The target was human nicotinamide riboside kinase 1: MKTFIIGISGVTNSGKTTLAKNLQKHLPNCSVISQDDFFKPESEIETDKNGFLQYDVLEALNMEKMMSAISCWMESARHSVVSTDQESAEEIPILIIEGFLLFNYKPLDTIWNRSYFLTIPYEECKRRRSTRVYQPPDSPGYFDGHVWPMYLKYRQEMQDITWEVVYLDGTKSEEDLFLQVYEDLIQELAKQKCLQVTA

The starting design was an 84-residue minibinder: MPRRYSPEELARAFAAFLRRFRRYRDPRLRRRMIELANFFLRARSRRQLDVFAEFIEEVRRARSAEELLRLAARYIEALRRLNQ

This is the structural model for those sequences.
Amino acid sequence: MKTFIIGISGVTNSGKTTLAKNLQKHLPNCSVISQDDFFKPESEIETDKNGFLQYDVLEALNMEKMMSAISCWMESARHSVVSTDQESAEEIPILIIEGFLLFNYKPLDTIWNRSYFLTIPYEECKRRRSTRVYQPPDSPGYFDGHVWPMYLKYRQEMQDITWEVVYLDGTKSEEDLFLQVYEDLIQELAKQKCLQVTA
Amino acid sequence: MPRRYSPEELARAFAAFLRRFRRYRDPRLRRRMIELANFFLRARSRRQLDVFAEFIEEVRRARSAEELLRLAARYIEALRRLNQ
Repeated sequence: MKTFIIGISGVTNSGKTTLAKNLQKHLPNCSVISQDDFFKPESEIETDKNGFLQYDVLEALNMEKMMSAISCWMESARHSVVSTDQESAEEIPILIIEGFLLFNYKPLDTIWNRSYFLTIPYEECKRRRSTRVYQPPDSPGYFDGHVWPMYLKYRQEMQDITWEVVYLDGTKSEEDLFLQVYEDLIQELAKQKCLQVTA
Repeated sequence: MPRRYSPEELARAFAAFLRRFRRYRDPRLRRRMIELANFFLRARSRRQLDVFAEFIEEVRRARSAEELLRLAARYIEALRRLNQ
């Protein structure tokens, strides 16, 4: 069964979730799994020496539960409707996985059909972070003491990946980002669609 | 006589269609582009793909945003009828 799995990662506040939702709205047979849904309860989150809650690390996430959700989707995709036309093509089941720590988690390294990474400059990321309300709220110095350093660590870990990642300028408008990614995805999906109908 | 595309040719022609619709930066063309792309991805029959290939051939000859809008409206209607 052919599927198409899309990874959308990037720095916090870079627009990952908005991009994923916009793509889902305009792609057929498309589901989204959001890494944010898999955070452990606050009572299980460690605090460092400076009092910073350690949320921006893989240990803060129930990755086993996330992997189970992905596996459940793959199983469900195996039961896709079969066309009655012998020359027909089927809708390709599409999964978008979006999260801020995807490309450093080895069990996911082989599943990606396309991978995107949203970047924004430090000052813009910090500015955007300051305008949102988080639960729990950011303690004083949290961005510079935890959020940004963990993002830099993630970027360093990504230097070892072996597949292509399309880097996106997260300062572009939501519409321009959507169109850029939509065009790239449609080209890739069109290739797979055409292969389904070849003799 | 409809032209038969190889998978690579269809993919390149599809990319060219996207670029033409995007060039004008017209919100009406963007909406139609997304509708047409969605029909292509939902296509389940050779007949639907042949209609789309015909559309791509006509897009090559269009010279204005208004011509593209008229083509898009005609082919979206044709594709909807095939789904019925």

The site centered on the target's helical stretch from E175 to K191, with H26, P28 and the loop residues E91 and K193 nearby. It offered a largely hydrophobic patch, including L179, Y182 and I186, alongside the acidic E175, D176 and E183. The binder met it mainly with its first two helices. Every structure and effect described here was computed, and none was measured.

## Mutant 1: F14Q

F14Q, in the binder's first helix, was predicted to be unfavorable for binding. Phenylalanine had only grazed target I186, whereas glutamine rested against both I186 and A190. Elsewhere, binder R22 kept its role, but R25 and R42 lost their salt bridges to target D176 and E91. A polar amide may have been a poor partner for this nonpolar surface, however closely it fitted.

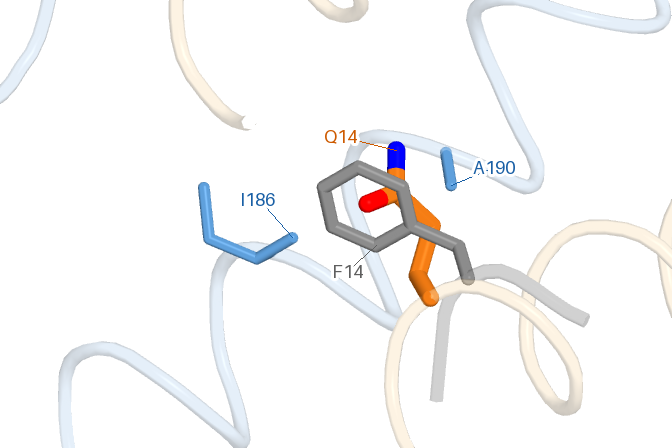
F14Q beside target I186 and A190, with the old side chain in gray, the new one in orange and target residues in blue. In every panel, a dashed line is a polar contact in that particular model; the text counts only contacts that most of the models share.

## Mutant 2: N38A

Next to the starting design, the N38A mutant probably bound worse in the prediction. This second-helix asparagine had hydrogen-bonded to the backbone of target H26. Alanine's methyl group could not make that bond and merely brushed target Y182, which suggests that a useful contact went unreplaced.

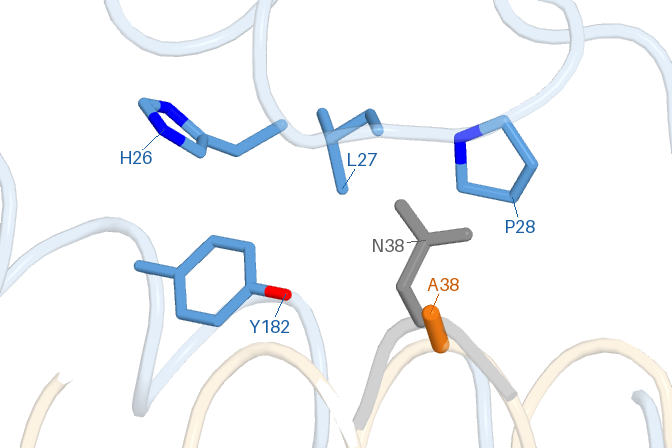
N38A with target H26, L27, P28 and Y182.

## Mutant 3: F14Y

In the F14Y mutant, the modelled interaction with the target was preserved. Tyrosine, like phenylalanine, made only glancing contact with target I186. Set beside the glutamine result, this suggests that the aromatic ring mattered and an extra hydroxyl was tolerated. The swap was not kept.

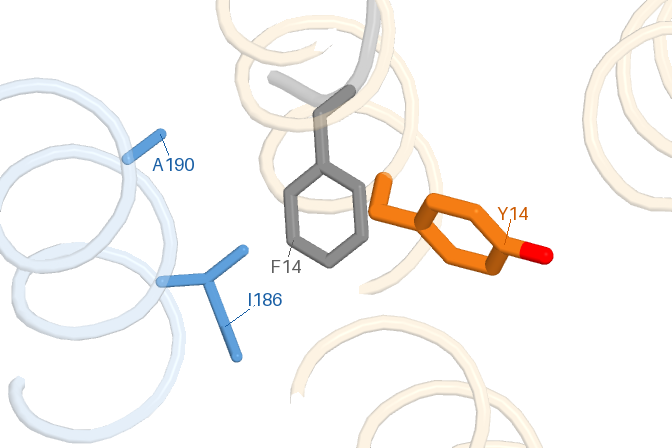
F14Y near target I186 and A190.

## Mutant 4: N38P

N38P had an unfavorable effect on computed binding. Proline gave up the hydrogen bond to target H26, scarcely reached Y182, and left the binder in a shifted position. Lacking a backbone amide hydrogen, it may also have distorted the second helix.

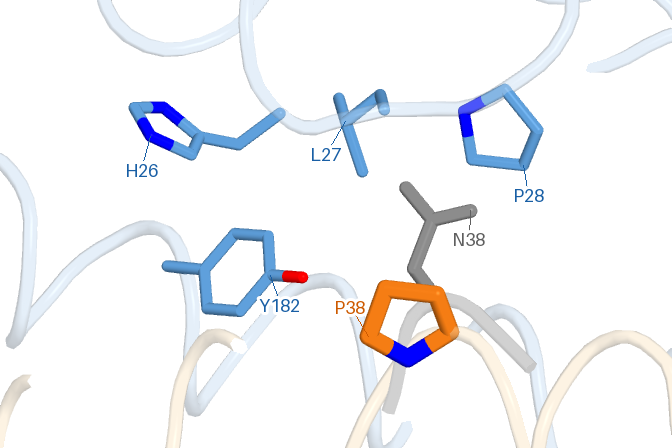
N38P alongside target H26, L27, P28 and Y182.

## Mutant 5: R44T

Compared with the starting design, still the best so far, the R44T mutant was predicted to bind about equally well. In the loop after the binder's second helix, arginine had skimmed target S88, A89 and E91, while threonine settled against E87 and E90. The closer contact brought no net benefit, and arginine stayed.

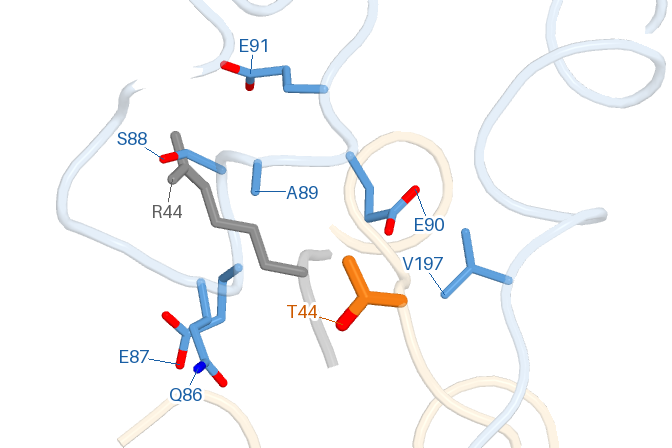
R44T with target residues Q86 through E91 and V197.

## Mutant 6: A11G

In the A11G mutant, the predicted interaction was greatly strengthened. This first-helix alanine had made no consistent target contact, and glycine only lightly touched target I186, Q187 and A190. The new contacts arose elsewhere: binder N38 hydrogen-bonded to target Y182, and binder F40 packed against I186.

Glycine usually costs a helix some stability, but removing the methyl may have let the binder seat better. The contacts at position 11 alone did not explain so large an effect. A11G was carried forward.

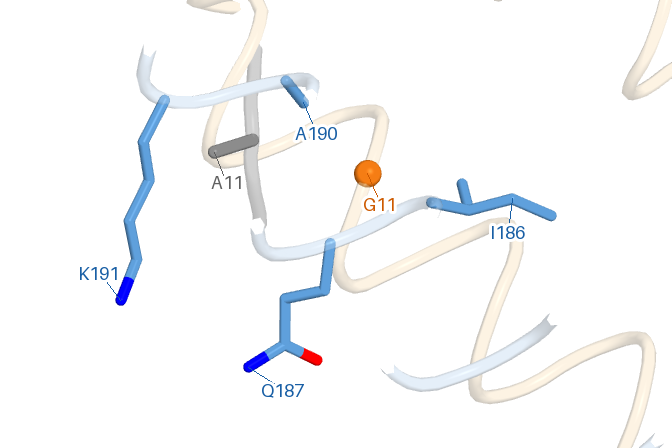
A11G facing target I186, Q187, A190 and K191.

## Mutant 7: R44I

R44I, added to the A11G design, had essentially no effect on predicted binding. Isoleucine lay against target S88, A89, E90 and Q196, all of which arginine had only brushed. With charged, polar and hydrophobic side chains faring alike, this loop position appeared permissive. The swap was set aside.

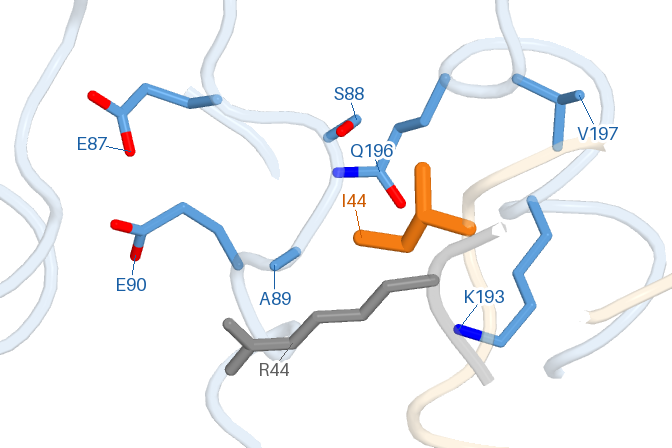
R44I among target E87 through E90, K193, Q196 and V197.

## Mutant 8: R46F

Next to the best design so far, the R46F mutant was computed to bind worse. In the binder's third helix, arginine had hardly reached target V197 and A199. Phenylalanine packed against V197, but the hydrogen bond from binder N38 to target Y182 disappeared. A hydrophobic contact at the target's tail perhaps could not repay a disturbance nearer the center.

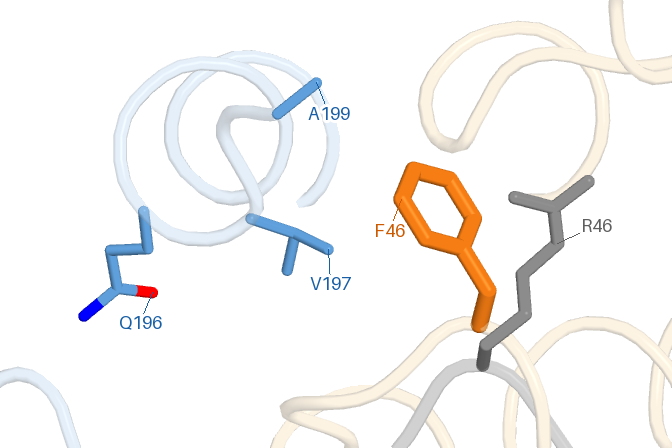
R46F near target Q196, V197 and A199.

## Mutant 9: N38Y

In the N38Y mutant, the modelled interaction was strengthened. Asparagine's side chain was replaced by a ring that lay across target H26, L27 and P28, trading the hydrogen bond to target Y182 for packing. Tyrosine's broad face plausibly covered a surface that alanine and proline were too small to reach. N38Y joined A11G in the best design so far.

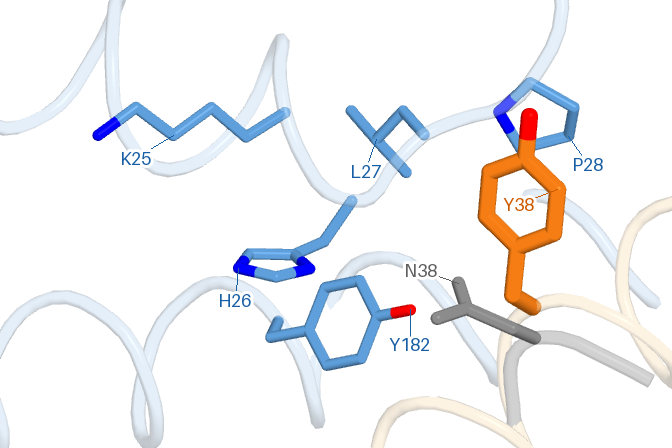
N38Y with target K25, H26, L27, P28 and Y182.

## Mutant 10: R30H

R30H, in the second helix, was predicted to be roughly neutral. Arginine had formed a salt bridge with target E175, while histidine hydrogen-bonded to the same glutamate and leaned on L179. Either kind of polar partner seemed to serve, and R30 was retained.

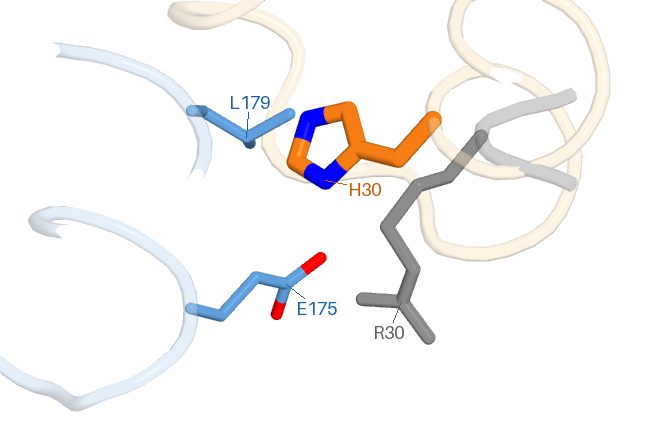
R30H beside target E175 and L179.

## Mutant 11: A37G

Against the A11G/N38Y design, the A37G mutant was expected to bind slightly better. This second-helix alanine had pressed on target Y182, whereas glycine only grazed Y182 and I186. Binder I34 and Y38 both gained backbone hydrogen bonds with Y182, and binder F14 packed against I186. Losing the methyl may have given the target's tyrosine room to approach the helix. A37G was kept.

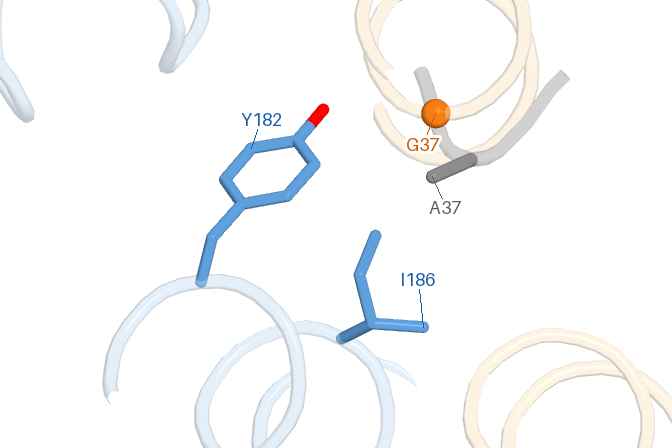
A37G opposite target Y182 and I186.

## Mutant 12: G37W

In the G37W mutant, the computed interaction was severely weakened. Where glycine had made little contact, tryptophan packed against target Y182 and I186 and hydrogen-bonded to Y182. However, binder I34 lost its backbone bond with Y182 and its contact with L179, and binder F14 no longer packed against I186. The bulky ring likely acted as a wedge, making contacts at its neighbors' expense.

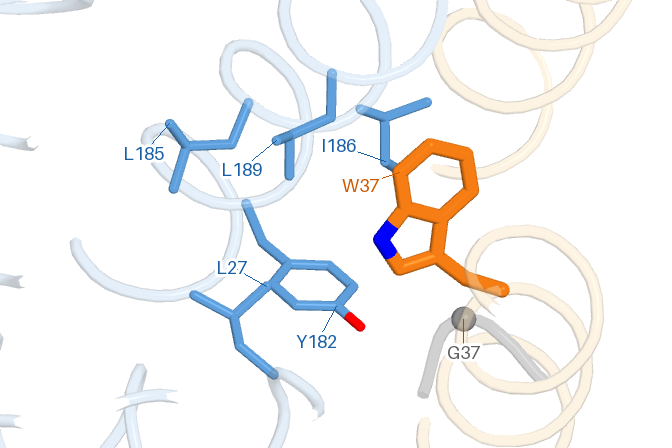
G37W among target L27, Y182, L185, I186 and L189.

## Mutant 13: R42P

R42P was predicted to be highly unfavorable. At the end of the second helix, arginine had rested on target P28 and formed a salt bridge with E91. The proline mutant could not be placed reliably on the target, so its contacts were unknown. Lost charge pairing and a strained backbone were both possible causes.

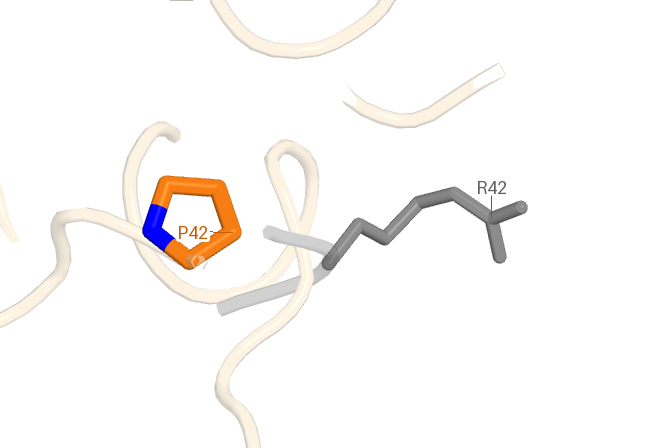
R42P, with the old binder laid onto the new pose and no target residue close enough to draw.

## Mutant 14: E8Y

Next to the best design so far, the E8Y mutant was predicted to bind worse. Both side chains lay against target K191 from the binder's first helix, so the local contacts did not explain the decline. Glutamate's negative charge may have suited the lysine better, even without a salt bridge.

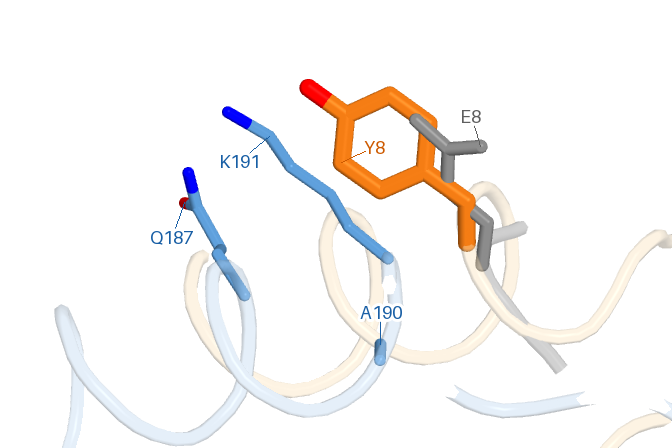
E8Y near target Q187, A190 and K191.

## The final design and what the target favored

The best design overall was A11G/A37G/N38Y, with a confidently modelled interface and far better predicted binding than the start: MPRRYSPEELGRAFAAFLRRFRRYRDPRLRRRMIELGYFFLRARSRRQLDVFAEFIEEVRRARSAEELLRLAARYIEALRRLNQ

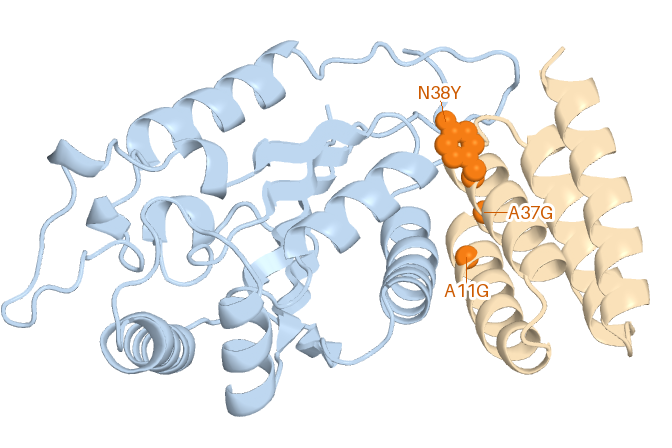
The whole final complex, with the target in pale blue, the binder in pale orange and the side chains that differ from the start as orange spheres.

The predictions favored a binder with a hydrophobic center and charged edges. Binder F14, L18, I34, F40 and L41 covered the target patch around L179, Y182 and I186, while R22, R30 and R42 paired with target E183, E175 and E91. Of these binder positions, only 14, 30 and 42 were varied, so the case for the others rested on contacts alone.

The preferred side chains were glycine at 11 and, more modestly, at 37, tyrosine at 38 against target H26 through P28, and an aromatic ring at 14. Position 30 accepted arginine or histidine, and position 44 tolerated varied chemistry. The predictions argued against bulk at 37, proline at 38 or 42, glutamine at 14, the aromatic swaps E8Y and R46F, and probably alanine at 38.